Engineer: The target is the uncharacterized protein YwpF from Bacillus subtilis: MKTFKLVDLNVERVDKEEQSIEQFPLIDGLIINKEDGENHWLIEALVQKEHLSFFEQLQNSQSEAKVFVTITKKSNRPAQLTAAVKNIVKLEESIQVLLYGQMVTRKQQGTETILESLVKEGYTGTKLIEAFKQKL

The starting antibody Fv is: VH: QVQLVQSGAEVKKPGASVKVSCKASGYTFTNYDMNWMRQAPGQGLEWMGWIRPKDGETTYADKFQGRVTFTLDTSISTAYMELSRLRSDDTAVYYCARAWKVGGTQILGKWGQGTLVTVSS VL: DVVMTQSPLSLPVTLGQPASISCRSSQSLGDGNGVASVHWYLQKPGQSPQLLIYLGSDRAWGVPDRFSGSGSGTDFTLKISRVEAEDVGVYYCMQGLETPPTFGQGTKLEIK

Computed backbone of the complex, before any changes:
């Protein structure tokens, strides 16, 4: 298992056809790669107690949610998971929330756009293949 | 249901001020930043700034700095945009929009219906 | 400021045919390893803008799956697999990463 600092957490809420993505300020956070060959990750988030009803509602629905995490540095781009709430621990002024799910691998998009651009620039044959590989 | 309902159309003379309201419902007002945009007739969208309801922090686009002020009344979940020293090229539809913030990026998830402000001499 | 450049600016399309709108940014807004900071809006005639696609490729709730977003780096694309009459309007790309947030010029989609 590999453990990383969690520095930002956003969770999708869908309620009666209304979508929002809510940001949860972290008192502290960890994200753990299970390294189980199935791309499972654990999220431990310490947040203010005012967020209890949100996470209890999500847990009670037993649904997975779209989750965005920023790992190690706030300047890093967010990664996406599909995760469910597994546990909530009530503390004096805060709650600890445990989420479990899978990291979504975002497809490299624009493969067709890259090829179209290279063809328009006059790349053909082996040169096209080499130029395309450089852009991957 | 999330709604942003803006105040009605206004006609102003050059040099006047206008104050547009944006009343929010269906969500916790203090949890999301409120952005303001405008759109001149037949033109594209232009960002004016945002206000954070939790602490009142504002960011204004450079073009509007010194002429625009964002305020809130959290007791009635309402955001306000006031633009002073109006000119004819301030004629536009003004929009509020509730932002989702994911990491450092703003996403304008819900928009008000718009408020036409006409400035004519 | 990050400049967002759309093409085409006018897009007449036969009903039921595909459509594609390009958006190019003056600086990188995403790589292939994380979410992209590019969002797409549709402004139907007489209406306010509505969110279609966010973070490069995610559809907003209730947006039909005939809409898709893709791209990385500086090049982003919105595709409509089969244009419907209700798709008429002006499409805007937007970046929300750098202050100020900036929009493309808009692409007016019309039925031929």
């Amino acid at each position: 298992m590999k453990t990383f600092k969690l520095v930002d957490l956003n969770v999708e809420r869908v309620d009666k056809e209304e979508q929002s993505i809510e940001q949860f300020p972290l008192i502290d956070g960890l994200i753990i790669n299970k390294e189980d060959g199935e791309n499972h990750w654990l999220i431990e988030a310490l947040v203010q107690k005012e967020h209890l009803s949100f996470f209890e509602q999500l847990q009670n629905s037993q649904s997975e949610a779209k989750v965005f995490v920023t790992i190690t540095k706030k300047s890093n781009r967010p990664a996406q998971l599909t995760a469910a709430v597994k546990n909530i621990v009530k503390l004096e002024e805060s709650i600890q929330v445990l989420l479990y799910g899978q990291m979504v691998t975002r497809k490299q998009q624009g493969t067709e756009t890259i090829l179209e651009s290279l063809v328009k620039e006059g790349y053909t044959g082996t040169k096209l293949i080499e130029a395309f590989k450089q852009k991957l | 249901q999330v709604q942003l309902v803006q105040s009605g159309a206004e006609v102003k003379k050059p040099g006047a001020s206008v104050k547009v309201s944006c009343k929010a419902s269906g969500y916790t007002f203090t949890n999301y930043d409120m952005n303001w945009m405008r759109q001149a007739p037949g033109q594209g969208l232009e960002w004016m700034g945002w206000i954070r309801p939790k602490d009142g922090e504002t960011t204004y686009a450079d073009k509007f700095q010194g002429r625009v002020t964002f305020t809130l009344d959290t007791s009635i979940s309402t955001a306000y945009m006031e633009l002073s020293r109006l000119r004819s090229d301030d004629t536009a539809v003004y929009y509020c929009a509730r932002a989702w913030k994911v990491g450092g990026t703003q996403i304008l998830g819900k928009w008000g219906q718009g408020t036409l402000v006409t400035v004519s001499s | 400021d990050v400049v967002m450049t759309q093409s085409p600016l006018s897009l007449p399309v036969t009903l039921g045919q595909p459509a594609s709108i390009s958006c190019r940014s003056s600086q990188s807004l995403g790589d292939g390893n994380g979410v992209a900071s590019v969002h797409w809006y549709l402004q139907k005639p007489g209406q306010s803008p509505q969110l279609l696609i966010y973070l490069g490729s995610d559809r907003a709730w209730g947006v039909p799956d005939r809409f898709s977003g893709s791209g990385s780096g500086t090049d982003f694309t919105l595709k409509i697999s089969r244009v419907e009459a209700e798709d008429v309007g002006v499409y805007y790309c937007m970046q929300g990463l750098e202050t100020p947030p900036t929009f493309g010029q808009g692409t007016k989609l019309e039925i031929k």

Analyst: All structures and binding effects here are model predictions, so experiments might show something different.

Engineer: Numbering each chain sequentially, what happens with heavy Gly103→Ile, light Ser28→Trp and light Leu29→Gln?

Analyst: The modelled interface deteriorates sharply, and the starting design remains the running best. Originally, the heavy Gly103 backbone hydrogen-bonds to target Asp8, while both light residues graze target Arg77. Afterwards the antibody cannot be placed reliably. A branched side chain may not fit where glycine sat, but any of the substitutions could be responsible.

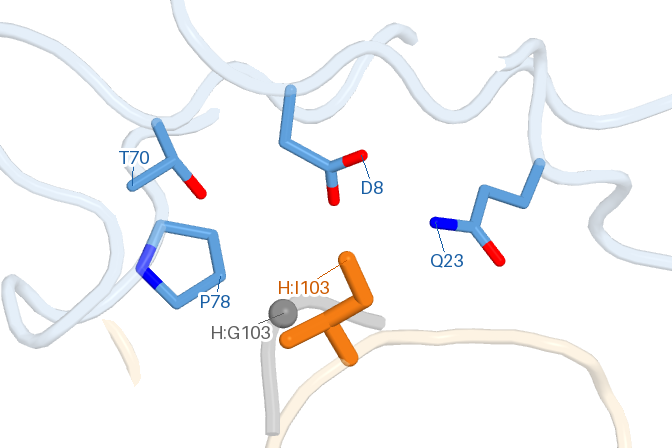
Heavy Gly103→Ile with target Asp8, Gln23, Thr70 and Pro78, showing the old residue in gray, the new in orange and the target's in blue. Here and below, any dashes link polar atoms that lie close in one sampled model; the text counts only contacts that most of the models share.

Engineer: What about light Gly32→Asp, in CDR-L1?

Analyst: Predicted affinity is about the same, so it is not kept. Glycine only brushes target Arg106, whereas aspartate forms a salt bridge with target Lys107. Backbone hydrogen bonds from light Val35 to target Pro78 and light Leu55 to target Arg106 disappear, possibly cancelling that gain.

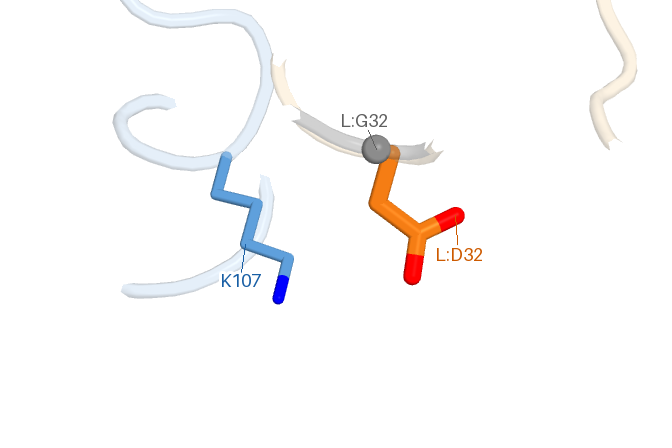
Light Gly32→Asp with target Lys107.

Engineer: And heavy Gly104→Ile, in CDR-H3?

Analyst: The modelled interface holds level, and the running best stands. Glycine has no stable contact, and isoleucine just reaches target Lys74. Neighbouring heavy Gly103 gains backbone hydrogen bonds to target Asn10 and Gln23, but light Val35 again loses its bond to target Pro78.

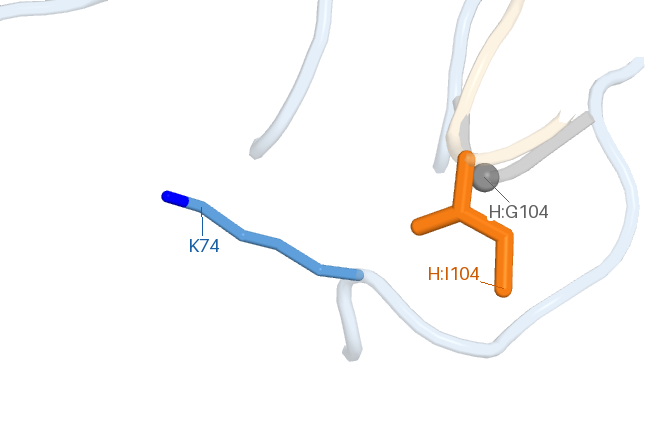
Heavy Gly104→Ile with target Lys74.

Engineer: How does a trial of heavy Lys110→Asn, light Leu29→Trp and light Asp58→Tyr fare?

Analyst: Predicted affinity is lower, and the set is dropped. The first two positions stay marginal, near target Glu18 and Arg77 respectively. In CDR-L2, light Asp58 gives up salt bridges to target Lys66 and Arg106, while tyrosine lies against target Lys66 and Phe68 and hydrogen-bonds to Gln80. Heavy Lys101 and Val102 also lose hold of target Asn10. Either loss could contribute.

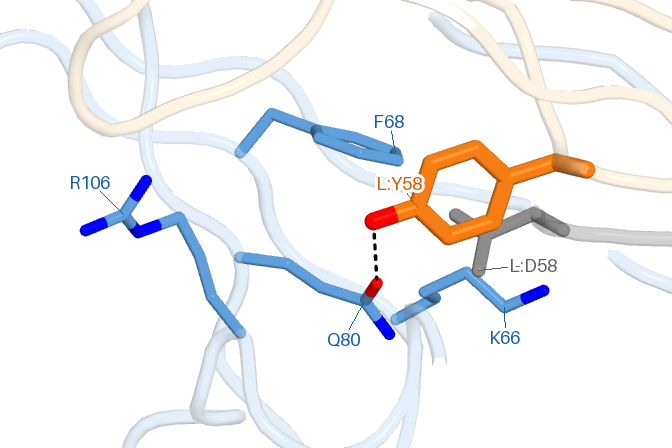
Light Asp58→Tyr with target Lys66, Phe68, Gln80 and Arg106.

Engineer: What comes of heavy Gly104→Ile with light Asn33→Phe and light Asp58→Asn?

Analyst: The modelled interface improves slightly, making this the running best. Heavy Ile104 rests against target Ser75, and light Phe33 skims target Trp41, Ala79 and Met103, where neither predecessor had a steady contact. Light Asn58, similar in size to aspartate but neutral, replaces the salt bridges with hydrogen bonds to target Lys66 and Gln80. No single substitution can take the credit.

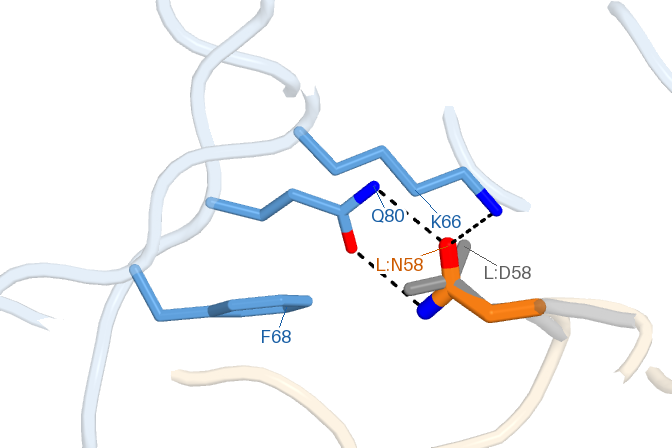
Light Asp58→Asn with target Lys66, Phe68 and Gln80, the old binder overlaid on the new pose.

Engineer: From there, what do heavy Tyr32→Trp and light Ser57→Lys do?

Analyst: They leave predicted affinity essentially unchanged, so neither stays. In CDR-H1, the larger ring covers target Ser20, Ile21 and Glu22, which tyrosine only brushes. Light position 57 trades a faint contact with target Gln109 for one with Val104. Hydrogen bonds lost elsewhere, including light Tyr54 to target Glu12, may offset the added packing.

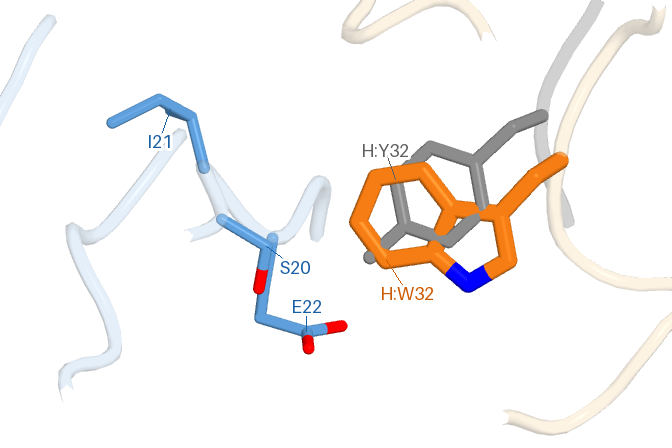
Heavy Tyr32→Trp with target Ser20, Ile21 and Glu22.

Engineer: How about light Phe33→Leu with the reversal light Asn58→Asp?

Analyst: The modelled interface is comparable, and the running best is retained. Leucine grazes target Arg106 in place of phenylalanine's loose contacts. Aspartate recovers the salt bridge to target Lys66 but lacks the bond to Gln80, and heavy Ile104 leaves target Ser75. Light position 58 seems to accept either small polar side chain.

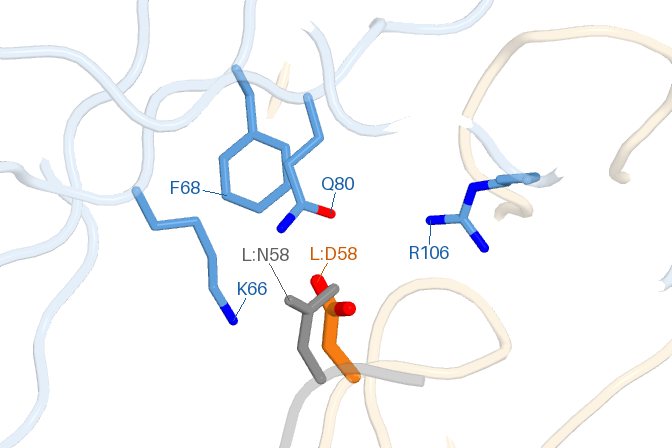
Light Asn58→Asp with target Lys66, Phe68, Gln80 and Arg106.

Engineer: And heavy Tyr32→Phe alone?

Analyst: Predicted affinity hardly moves, so tyrosine stays. Both rings sit loosely beside target Ser20, Ile21 and Glu22, suggesting that the hydroxyl contributes little in this design.

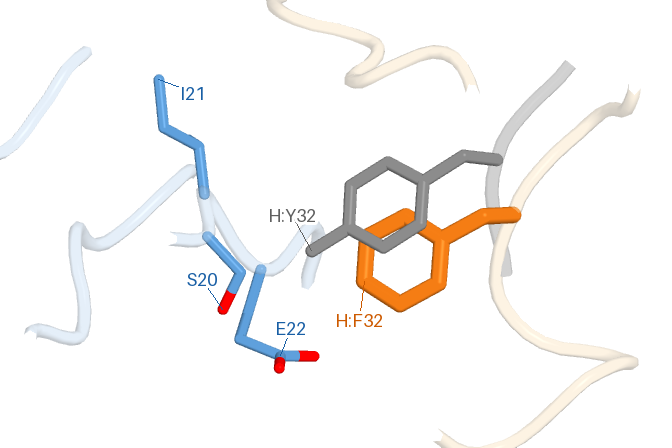
Heavy Tyr32→Phe with target Ser20, Ile21 and Glu22.

Engineer: What follows from heavy Val102→Gln and light Leu97→Gln?

Analyst: The modelled interface deteriorates, and both are discarded. Heavy Val102 nestles among target Asn10, Ile21, Phe68 and Pro78, a largely hydrophobic patch. Its replacement merely grazes target Gln23, the pose shifts, and heavy Gly103 loses its bond to target Asp8. In CDR-L3, light position 97 switches from packing against target Arg77 to hydrogen-bonding with it. A polar amide probably suits valine's patch poorly, though this trial does not separate the substitutions.

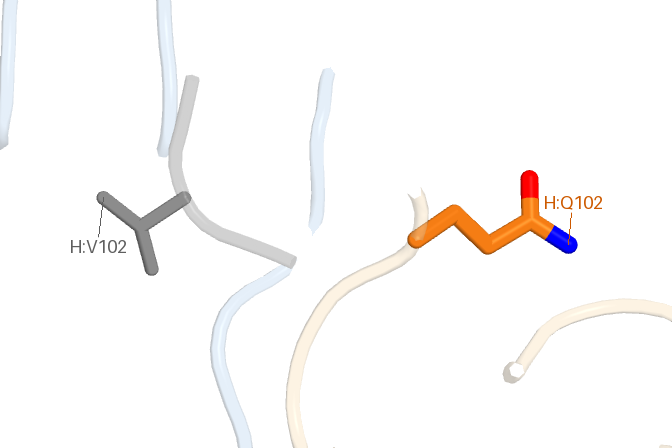
Heavy Val102→Gln, the old binder overlaid on the new pose, with no target residue close enough to draw.

Engineer: What about heavy Trp100→Gln with light Tyr54→Ala?

Analyst: Predicted affinity is far lower, so neither is kept. Heavy Trp100 lies along target Gln19, Ser20 and Ile21. Light Tyr54, a framework residue, also meets target Ile21 and hydrogen-bonds to Glu12 and Gln19. With both rings gone, no dependable binding arrangement emerges, suggesting that one or both anchor this target strand.

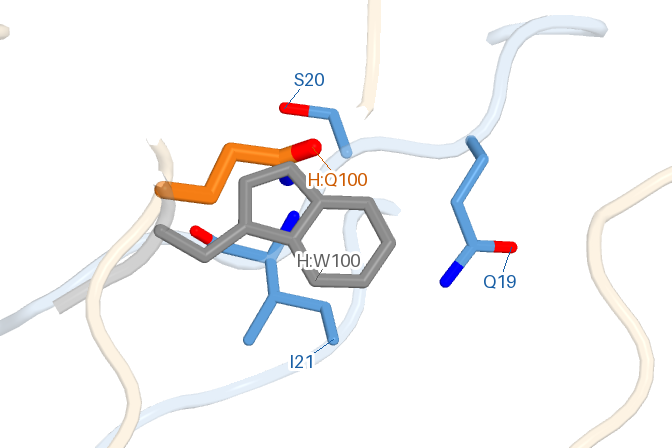
Heavy Trp100→Gln with target Gln19, Ser20 and Ile21.

Engineer: How do heavy Tyr32→Arg, light Phe33→Leu and light Thr99→Gly fare?

Analyst: The modelled interface neither improves nor deteriorates appreciably, leaving the running best in place. Arginine turns a loose contact into a salt bridge with target Glu22, but heavy Val2 loses target Glu18, perhaps balancing it. Leucine remains peripheral, like phenylalanine, and light position 99 has no stable contact either way.

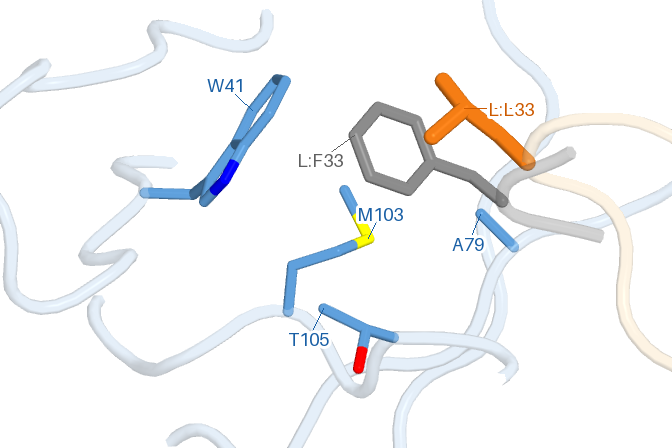
Light Phe33→Leu with target Trp41, Ala79, Met103 and Thr105.

Engineer: And light Gly32→Asp together with light Gly34→Thr?

Analyst: Predicted affinity is higher, and this becomes the running best. Both glycines only skimmed the target. Now light Asp32 makes a backbone-to-backbone hydrogen bond with target Arg106, and light Thr34 sits against target Arg77 and Pro78. Heavy Ile104 also gains target Arg77, and light Val35 regains target Phe68. Replacing flexible glycines may steady CDR-L1. Aspartate alone made no difference in the starting design, which hints at threonine or the combination, although the background has changed.

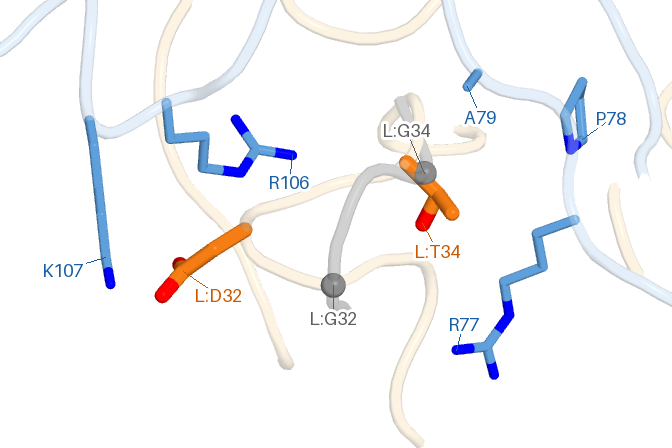
Light Gly34→Thr and Gly32→Asp with target Arg77, Pro78, Ala79, Arg106 and Lys107.

Engineer: What does light Ala36→Ser do in that loop?

Analyst: The modelled interface is much as before, so alanine stays. Its faint contact with target Arg106 disappears, and serine's hydroxyl finds no steady partner on the target.

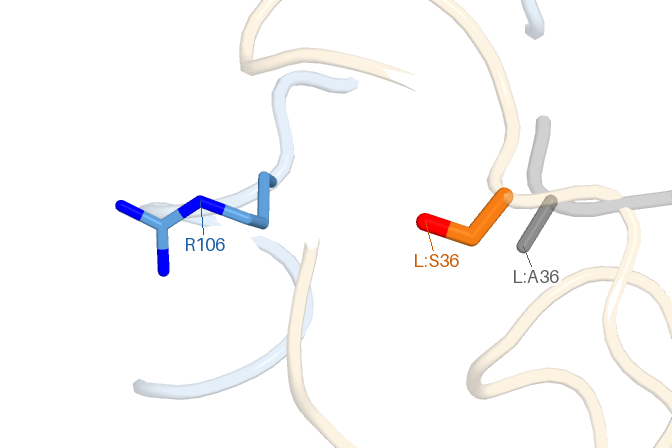
Light Ala36→Ser with target Arg106.

Engineer: And light Ser37→Gly beside it?

Analyst: Predicted affinity stays level, and serine remains. Neither residue engages the target consistently. Elsewhere, heavy Arg98 gains a salt bridge to target Glu18 while light Asp31 loses a backbone bond to target Arg106.

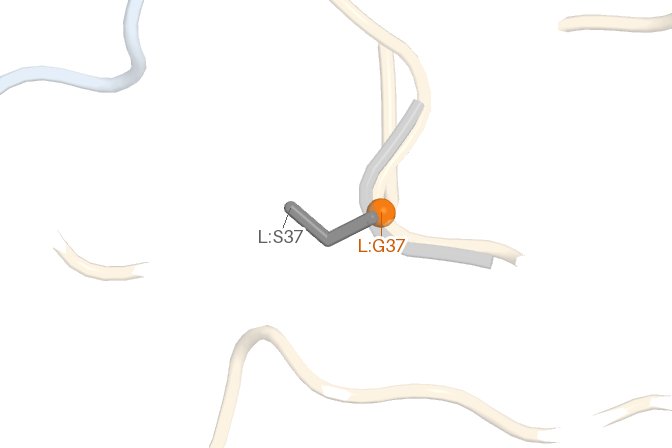
Light Ser37→Gly, with no target residue close enough to draw.

Engineer: What happens with heavy Gly109→Ala, in CDR-H3?

Analyst: The modelled interface improves slightly, and alanine joins the running best. The contacts do not explain this, since neither residue holds the target. Alanine might restrict the loop's flexibility, but that is conjecture.

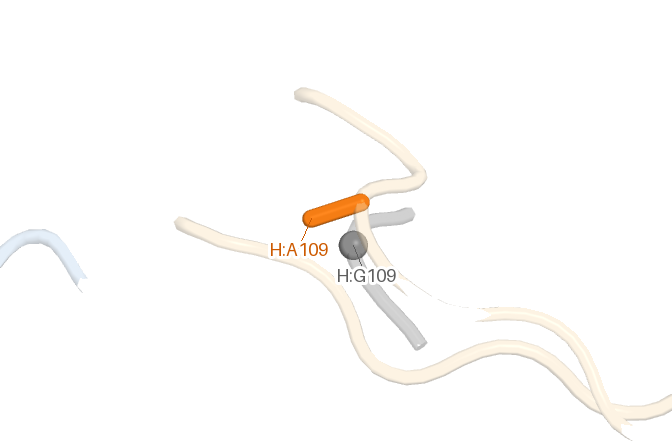
Heavy Gly109→Ala, with no target residue close enough to draw.

Engineer: How about heavy Trp100→Tyr, light Val35→Tyr and light Leu55→Phe?

Analyst: Predicted affinity is far lower, and the set is rejected. Heavy Tyr100 keeps tryptophan's contacts with target Ser20 and Ile21 and bonds to the Gln19 backbone. Light Phe55, like leucine, meets target Phe68. Light Val35 had fitted against target Phe68, Pro78, Ala79 and Gln80; tyrosine keeps the backbone bond to target Pro78 but lies against Gln80, Val104 and Arg106. Heavy Ile104 also loses target Arg77. Extra bulk may spoil a close fit despite new hydrogen bonds, though no substitution is isolated.

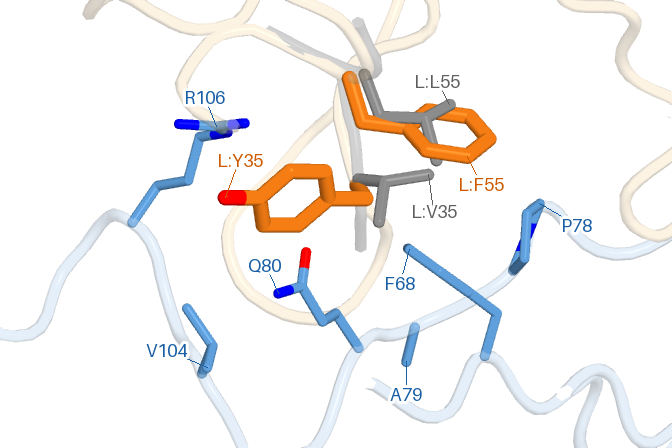
Light Val35→Tyr and Leu55→Phe with target Phe68, Pro78, Ala79, Gln80, Val104 and Arg106.

Engineer: Which design is best overall?

Analyst: The one carrying heavy Gly104→Ile and Gly109→Ala, plus light Gly32→Asp, Asn33→Phe, Gly34→Thr and Asp58→Asn. Its predicted affinity is far higher than the starting design's, and its interface is modelled with confidence.

Its sequence is: VH: QVQLVQSGAEVKKPGASVKVSCKASGYTFTNYDMNWMRQAPGQGLEWMGWIRPKDGETTYADKFQGRVTFTLDTSISTAYMELSRLRSDDTAVYYCARAWKVGITQILAKWGQGTLVTVSS VL: DVVMTQSPLSLPVTLGQPASISCRSSQSLGDDFTVASVHWYLQKPGQSPQLLIYLGSNRAWGVPDRFSGSGSGTDFTLKISRVEAEDVGVYYCMQGLETPPTFGQGTKLEIK

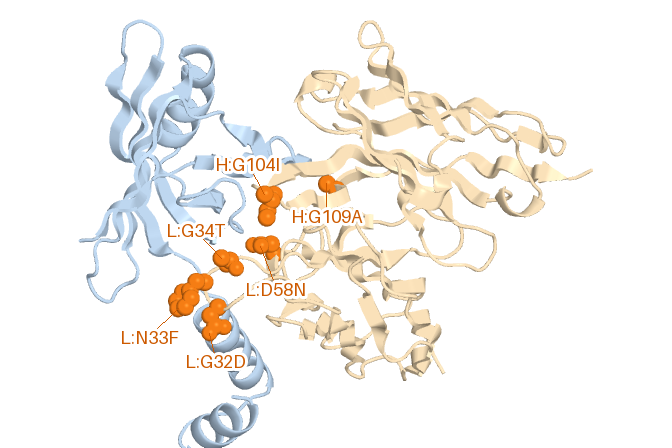
The final complex, with the target pale blue, the binder pale orange and side chains that differ from the start as orange spheres.

Engineer: What does this target want from a binder?

Analyst: The predictions favor aromatic heavy Trp100 and light Tyr54 along target Gln19 to Ile21, with light Trp61, never varied, nearby. Around target Phe68 and Pro78, they favor compact hydrophobic residues: heavy Val102, light Val35 and light Leu55. Heavy Ile104 and light Thr34 add packing at target Arg77, while a small polar residue at light 58 suits target Lys66. Backbone bonds link heavy Lys101 and Gly103 to the target's Asp8–Asn10 stretch, and light Asp32 to target Arg106. Heavy position 32 is tolerant, and alanine is slightly preferred to glycine at heavy 109.

The predictions argue against bulk at heavy 103 or light 35, 55 and 58, a polar residue at heavy 102, and removing the central rings, though each warning comes from combined substitutions. A new salt bridge at the edge does not by itself ensure higher predicted affinity.